# Side-chain replacements in an antibody Fv directed at a Bacillaceae cupin protein

The target was a cupin domain-containing protein from Bacillaceae, or possibly one domain of it: MENIFNLQELMNKFKGSEHSYNEFFNTSSMSVGIYELKAGEIDTQQPHTEDELYFIISGESQMFVGENHFTVKDGSFVFVEKNVKHQFYDIKKDLTVIVIFSPAEYTLAK

The starting binder was an antibody Fv with heavy and light variable domains: VH: EVQLQQSGPELEKPGASVKISCMASGYDFTKYEMNWVKQSNGKSLEWIGNIVPSNGRTRYNQKFKDKATLTVDKSSSTAYMQLKSLTSEDSAVYYCARWNMSLDTDDDDDYWGQGTSVTVSS VL: DIVMTQSPATLSVTPGDRVSLSCRASQSIGFFLHWYQQKSHESPRLLIKYASKSVIPSRFSGSGSGSDFTLSINSVEPEDVGVYYCQNLFQGAITFGSGTKLEIK

Residues are numbered sequentially along each chain, not by an antibody convention. Binder residues are marked heavy or light, and all others belong to the target. Every structure and every change in binding described here was computed, and none was measured.

The site lay mainly on strands and loops. In the starting model, the heavy chain met the target loops around Glu18 to Ser20 and Glu41 to Thr44, while its third complementarity-determining region (CDR-H3) also reached Tyr89, Asp90 and Lys92. The light chain covered a patch that included Phe64, His69, Lys85, Gln87 and Tyr89. Each trial made one replacement, chosen by a script, in the best design so far, termed the incumbent.

## 1. Heavy Asp104

With alanine in place of heavy Asp104, the design was predicted to bind far more weakly than the starting Fv. This CDR-H3 aspartate had formed a salt bridge with Lys92, and the variant could not be placed reliably on the target. Alanine has no charge to offer the lysine, so loss of that pairing was the likely cause.

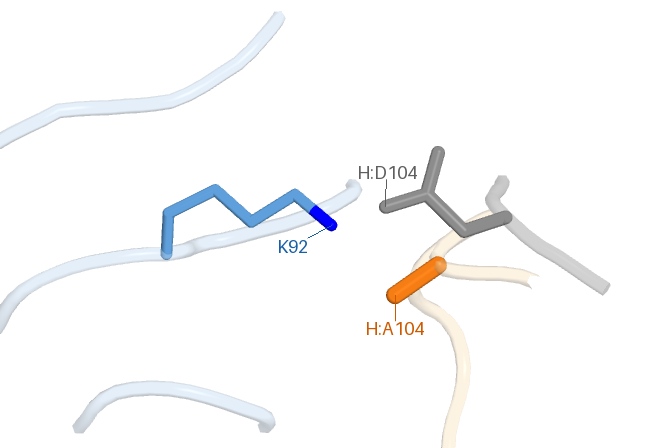
Alanine (new, orange) in place of heavy Asp104 (old, gray) beside target Lys92 (blue), with the variant laid onto the incumbent's pose. These views use one predicted model apiece and draw its polar contacts as dashes; the text goes by what most predictions agree on, which may be fewer bonds.

## 2. Heavy Leu103

Proline in place of heavy Leu103 underperformed severely in silico. The leucine had rested against Tyr89 and Asp90, with a hydrogen bond from its backbone to Asp90. No dependable complex emerged for the variant. Proline lacks an amide hydrogen and restricts the backbone, so it may have disrupted both bonding and packing.

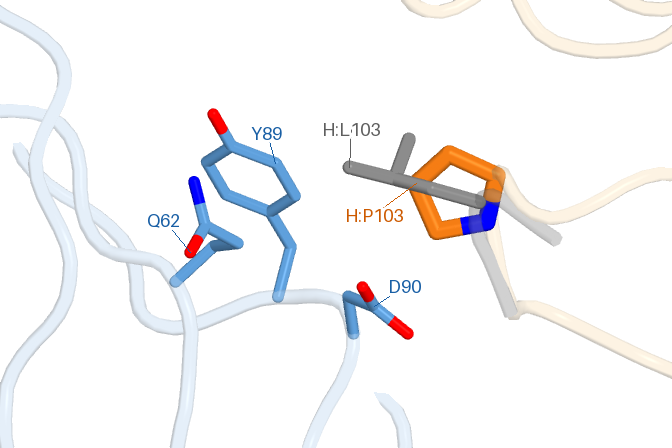
Proline in place of heavy Leu103, superposed on the incumbent's pose, with target Gln62, Tyr89 and Asp90.

## 3. Light Phe31

Tryptophan in place of light Phe31 left predicted binding about the same, and the incumbent stayed. Both rings lay against His69 and Tyr89. This CDR-L1 position apparently had room for a larger aromatic group but gained nothing from it.

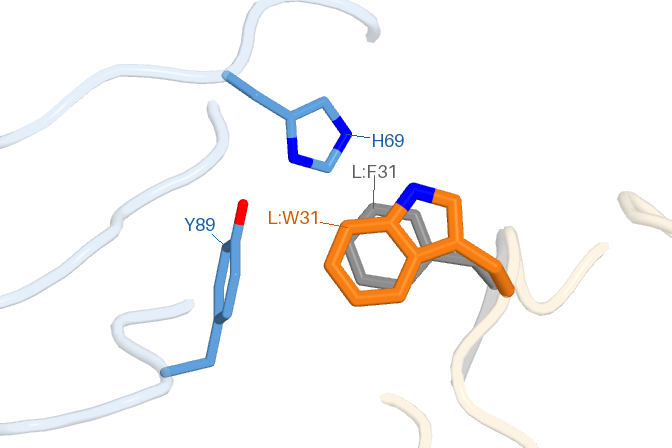
Tryptophan in place of light Phe31, with target His69 and Tyr89.

## 4. Light Ala93

Glutamine in place of light Ala93 outperformed the incumbent in silico and was carried forward. Neither residue held a consistent contact with the target from this CDR-L3 position, although heavy Arg59 gained a hydrogen bond to Thr44. The benefit may have been indirect, since local contacts did not explain it.

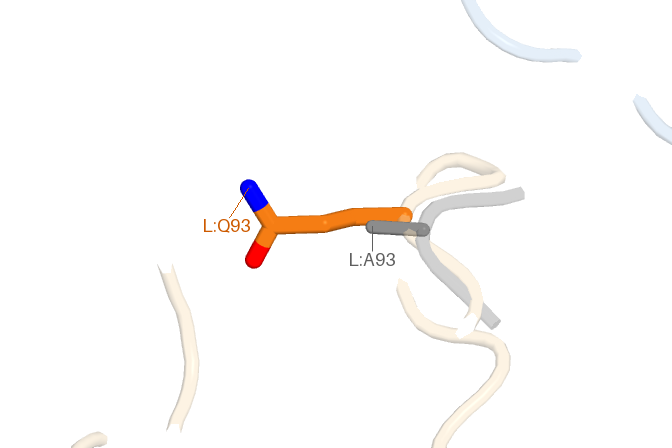
Glutamine in place of light Ala93, with no target residue near enough to be drawn.

## 5. Light Phe31

The variant with tyrosine in place of light Phe31 was predicted to bind much more weakly than the new incumbent. The ring still met His69 and Tyr89 and added a hydrogen bond to Tyr89, so the contacts gave no clear reason for the loss. Possibly, stripping water from the hydroxyl cost more than the new bond returned.

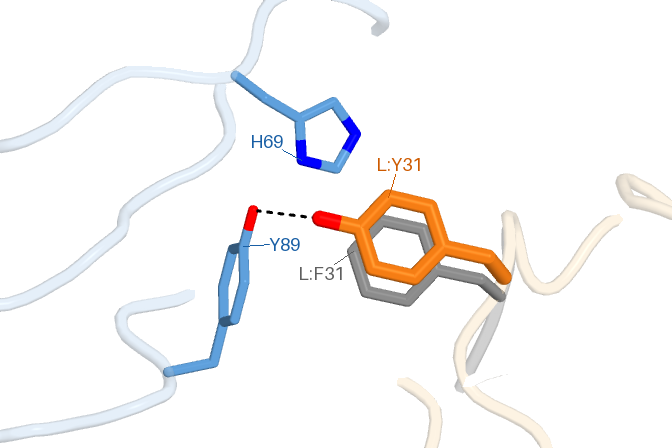
Tyrosine in place of light Phe31, beside target His69 and Tyr89.

## 6. Light Phe32

Predicted binding weakened sharply with tyrosine in place of light Phe32. This CDR-L1 phenylalanine had nestled against Phe64, Gln87 and Tyr89, whereas the variant's position on the target was uncertain. A ring so closely surrounded may have had no room for a polar hydroxyl.

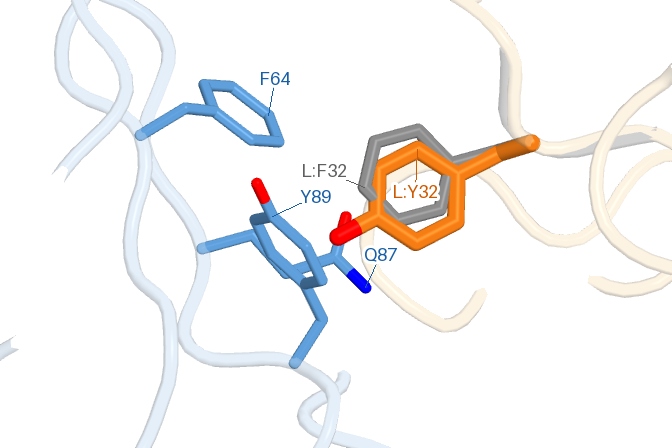
Tyrosine in place of light Phe32, laid onto the incumbent's pose, with target Phe64, Gln87 and Tyr89.

## 7. Light Phe90

Valine in place of light Phe90 underperformed in silico by a wide margin. The CDR-L3 ring had lain against Phe64 and Lys85, and no trustworthy arrangement was found without it. Valine is hydrophobic, but was probably too short to reach across that surface.

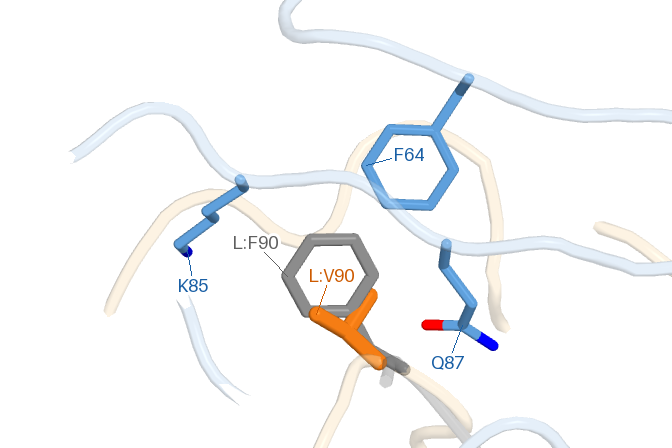
Valine in place of light Phe90, with target Phe64, Lys85 and Gln87.

## 8. Light Phe32

With alanine in place of light Phe32, the Fv was predicted to bind far more weakly. The replacement removed the ring that had met Phe64, Gln87 and Tyr89, and left the complex poorly defined. Together with the tyrosine result, this suggested a space closely matched to phenylalanine.

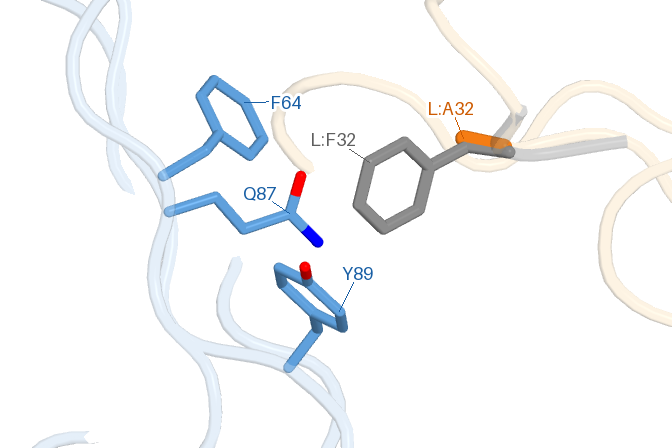
Alanine in place of light Phe32, superposed on the incumbent's pose, with target Phe64, Gln87 and Tyr89.

## 9. Light Gly92

Leucine in place of light Gly92 greatly underperformed the incumbent in silico. The glycine had only grazed Ile42, Asp43, Thr44 and Gln87, and the variant had no reliable placement. Leucine may have crowded these neighbours, or CDR-L3 may have needed a backbone conformation that glycine adopts more easily.

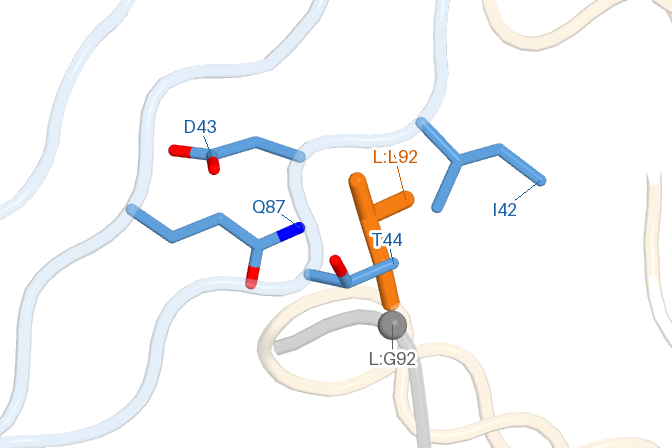
Leucine in place of light Gly92, laid onto the incumbent's pose, with target Ile42, Asp43, Thr44 and Gln87.

## 10. Heavy Glu33

Valine in place of heavy Glu33 performed on a par with the incumbent in silico and was not retained. The CDR-H1 glutamate had pressed against the like-charged Glu41 while hydrogen bonding to the backbone of Ile42. Valine kept the Glu41 contact without the bond, and heavy Val52 gained packing against Lys38 and Glu41. Relief of repulsion and the added packing may have roughly offset the lost bond.

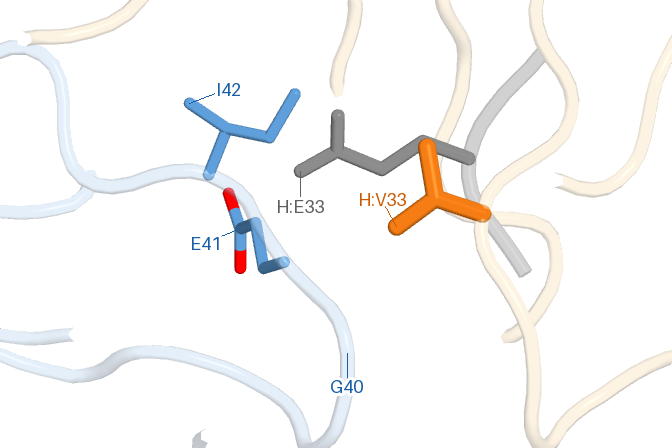
Valine in place of heavy Glu33, with target Gly40, Glu41 and Ile42.

## 11. Heavy Trp99

Weaker binding was predicted for phenylalanine in place of heavy Trp99. Either ring merely brushed Ile42, while heavy Glu33 gained packing against Ile42 and heavy Leu103 against Gln62. These contacts did not account for the decline. The larger ring may have helped support the shape of CDR-H3.

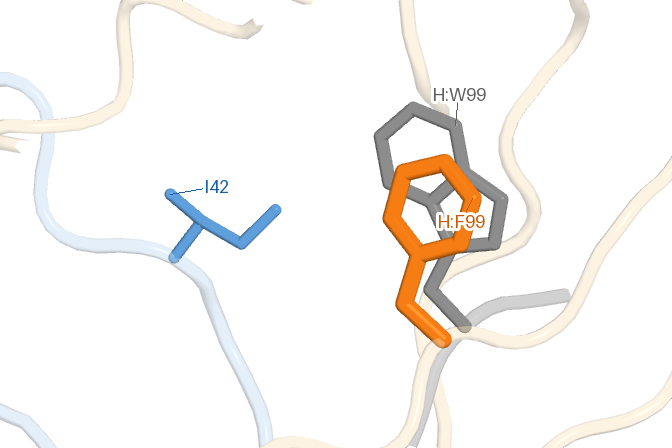
Phenylalanine in place of heavy Trp99, near target Ile42.

## 12. Light Gln91

With leucine in place of light Gln91, the design was predicted to bind more tightly and became the incumbent. The glutamine had lain against Gln87 and hydrogen bonded to the backbone of His86, while its own backbone bonded to Gln46 and Gln87. Leucine kept the backbone bond to Gln87 and settled against Phe64 and Lys85, although light Phe32 lost its contact with Gln87. The target's phenyl ring and the hydrocarbon stem of its lysine plausibly suited a nonpolar partner well enough to outweigh the lost bonds.

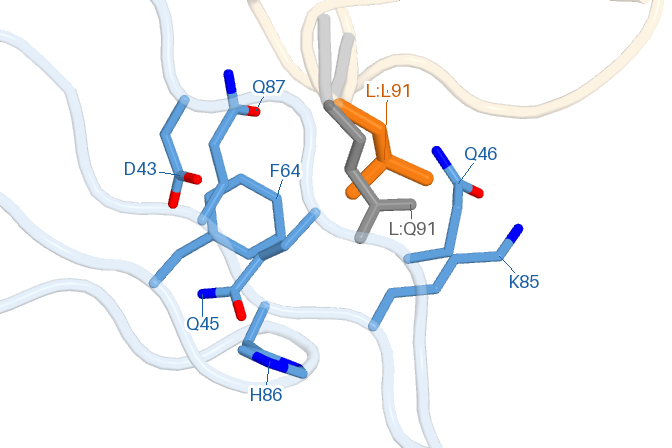
Leucine in place of light Gln91, among target residues including Gln46, Phe64, Lys85, His86 and Gln87.

## 13. Heavy Asn55

Lysine in place of heavy Asn55 outperformed the incumbent in silico and was kept alongside light Leu91 and light Gln93. The CDR-H2 asparagine had scarcely reached Lys38, whereas lysine hydrogen bonded to the backbone of Lys15, in a target helix. Its longer reach probably supplied the advantage, despite the loss of the hydrogen bond from heavy Arg57 to Ser20.

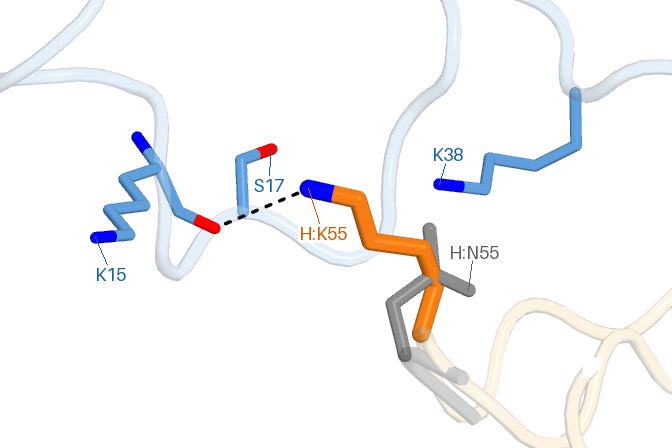
Lysine in place of heavy Asn55, with target Lys15, Ser17 and Lys38.

## 14. Heavy Met101

Predicted binding was essentially unchanged by leucine in place of heavy Met101, so methionine remained. Both side chains rested on Ile42. Heavy Arg59 gained packing against Glu41 but lost its bond to the Ile42 backbone, and heavy Glu33 no longer packed against Ile42. Either hydrophobic residue seemed adequate to cover the isoleucine.

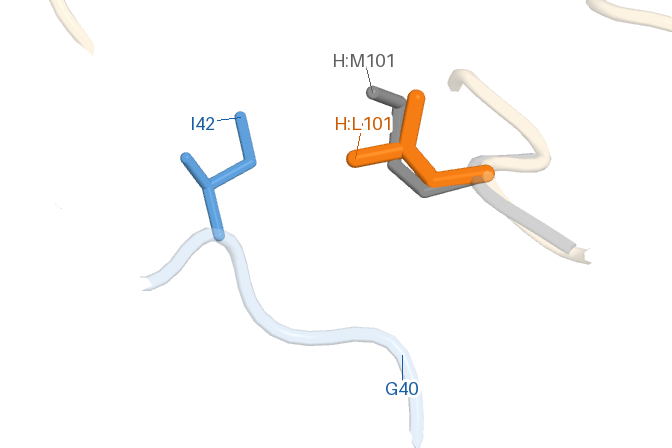
Leucine in place of heavy Met101, with target Gly40 and Ile42.

## 15. Light Phe90

Leucine in place of light Phe90 underperformed in silico. It preserved the contact with Phe64 but not that with Lys85, and neighbouring light Leu91 lost its own packing against Phe64. As with valine, a smaller aliphatic group appeared unable to replace the broad ring.

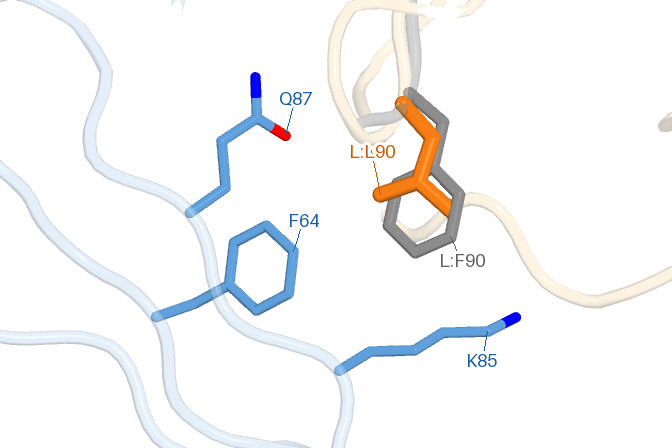
Leucine in place of light Phe90, beside target Phe64, Lys85 and Gln87.

## 16. Light Leu91

The Fv with histidine in place of light Leu91 was predicted to bind more weakly. The backbone bond to Gln87 survived, but packing shifted from Phe64 and Lys85 to His86, and the histidine hydrogen bonded to the backbone of Gln45. Heavy Arg59 also lost its bond to the Ile42 backbone. As in the comparison with glutamine, nonpolar contact seemed worth more here than polar bonding.

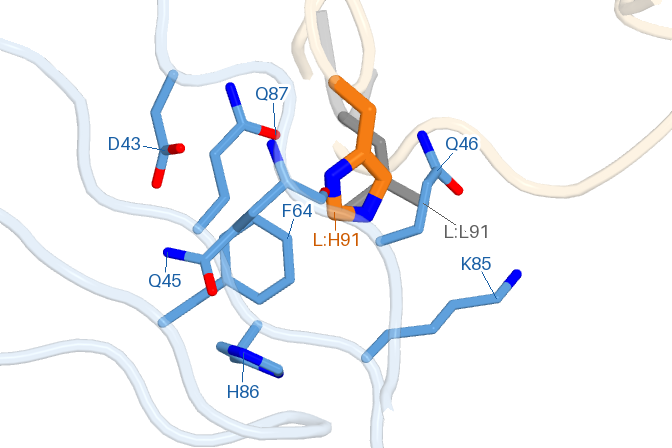
Histidine in place of light Leu91, among target residues including Gln45, Phe64, Lys85, His86 and Gln87.

## 17. Heavy Glu33

Lysine in place of heavy Glu33 underperformed heavily in silico. The glutamate had packed against Glu41 and Ile42 and bonded to the Ile42 backbone. Although a positive charge could in principle pair with Glu41, no convincing complex was obtained. Since valine had been tolerated, losing the acid was an unlikely explanation. Lysine may instead have been too long, or unwelcome where heavy Arg57 already paired with Glu41.

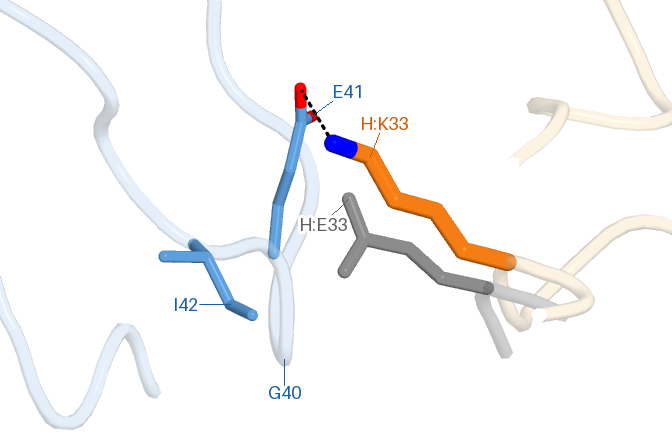
Lysine in place of heavy Glu33, superposed on the incumbent's pose, with target Gly40, Glu41 and Ile42.

## 18. Light Phe31

Tyrosine in place of light Phe31, now made in the updated incumbent, was again predicted to bind far more weakly. It retained the packing against His69 and Tyr89 and added the hydrogen bond to Tyr89. Elsewhere, heavy Lys55 exchanged its bond to the Lys15 backbone for a salt bridge with Glu36, heavy Trp99 gained packing against Ile42, and heavy Ser102 lost its bond to Lys92. A large loss in both backgrounds pointed to the hydroxyl itself, though the mechanism remained unclear.

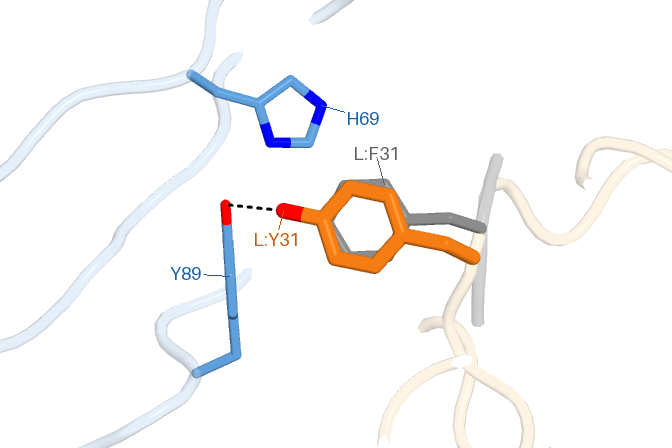
Tyrosine in place of light Phe31, with target His69 and Tyr89.

## The resulting design

The best design overall was the incumbent established in trial 13: VH: EVQLQQSGPELEKPGASVKISCMASGYDFTKYEMNWVKQSNGKSLEWIGNIVPSKGRTRYNQKFKDKATLTVDKSSSTAYMQLKSLTSEDSAVYYCARWNMSLDTDDDDDYWGQGTSVTVSS VL: DIVMTQSPATLSVTPGDRVSLSCRASQSIGFFLHWYQQKSHESPRLLIKYASKSVIPSRFSGSGSGSDFTLSINSVEPEDVGVYYCQNLFLGQITFGSGTKLEIK

It carried glutamine in place of light Ala93, leucine in place of light Gln91 and lysine in place of heavy Asn55. It was predicted to bind far more tightly than the starting Fv, and its interface was modelled with confidence. In that model light Gln93 hydrogen bonded to Gln46, a contact not steadily present when it was introduced, and light Gln27 bonded to Lys85.

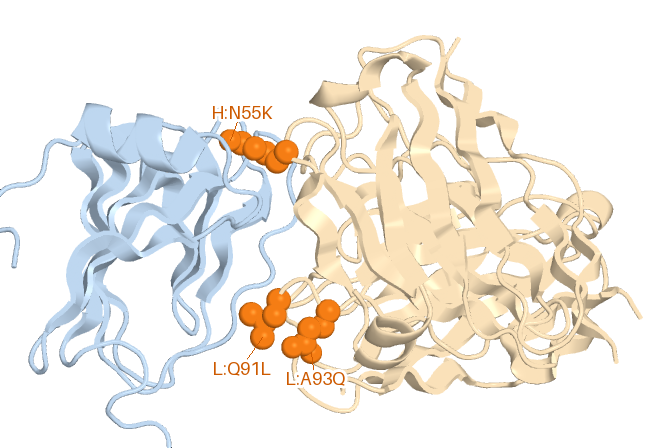
The final complex, with the target in pale blue, the binder in pale orange and the side chains that differ from the start as orange spheres.

## What the predictions favored

Over Phe64, His69, Lys85 and Tyr89, the predictions favored nonpolar packing by the light chain. This meant phenylalanine at light positions 32 and 90, phenylalanine or tryptophan at light 31, and leucine at light 91, with its backbone bonded to Gln87. Alongside these, glycine was preferred at light 92 and glutamine at light 93.

In the heavy chain, they favored aspartate at 104 to pair with target Lys92, leucine at 103 against target Tyr89 and Asp90, and lysine at 55 to reach the backbone of target Lys15. Heavy 101 accepted methionine or leucine over Ile42, heavy 33 accepted glutamate or valine, and heavy 99 did better with tryptophan than phenylalanine. Heavy Arg57 and heavy Arg59 formed salt bridges with Glu41 in the final model, but neither was varied.

The predictions disfavored tyrosine at light 31 or 32, smaller side chains at light 32 or 90, and bulk at light 92. They also weighed against lysine at heavy 33, proline at heavy 103 and removal of the acid at heavy 104. At light 31 and 91, side chains that offered the target additional hydrogen bonds were predicted to bind more weakly than those that simply packed against it.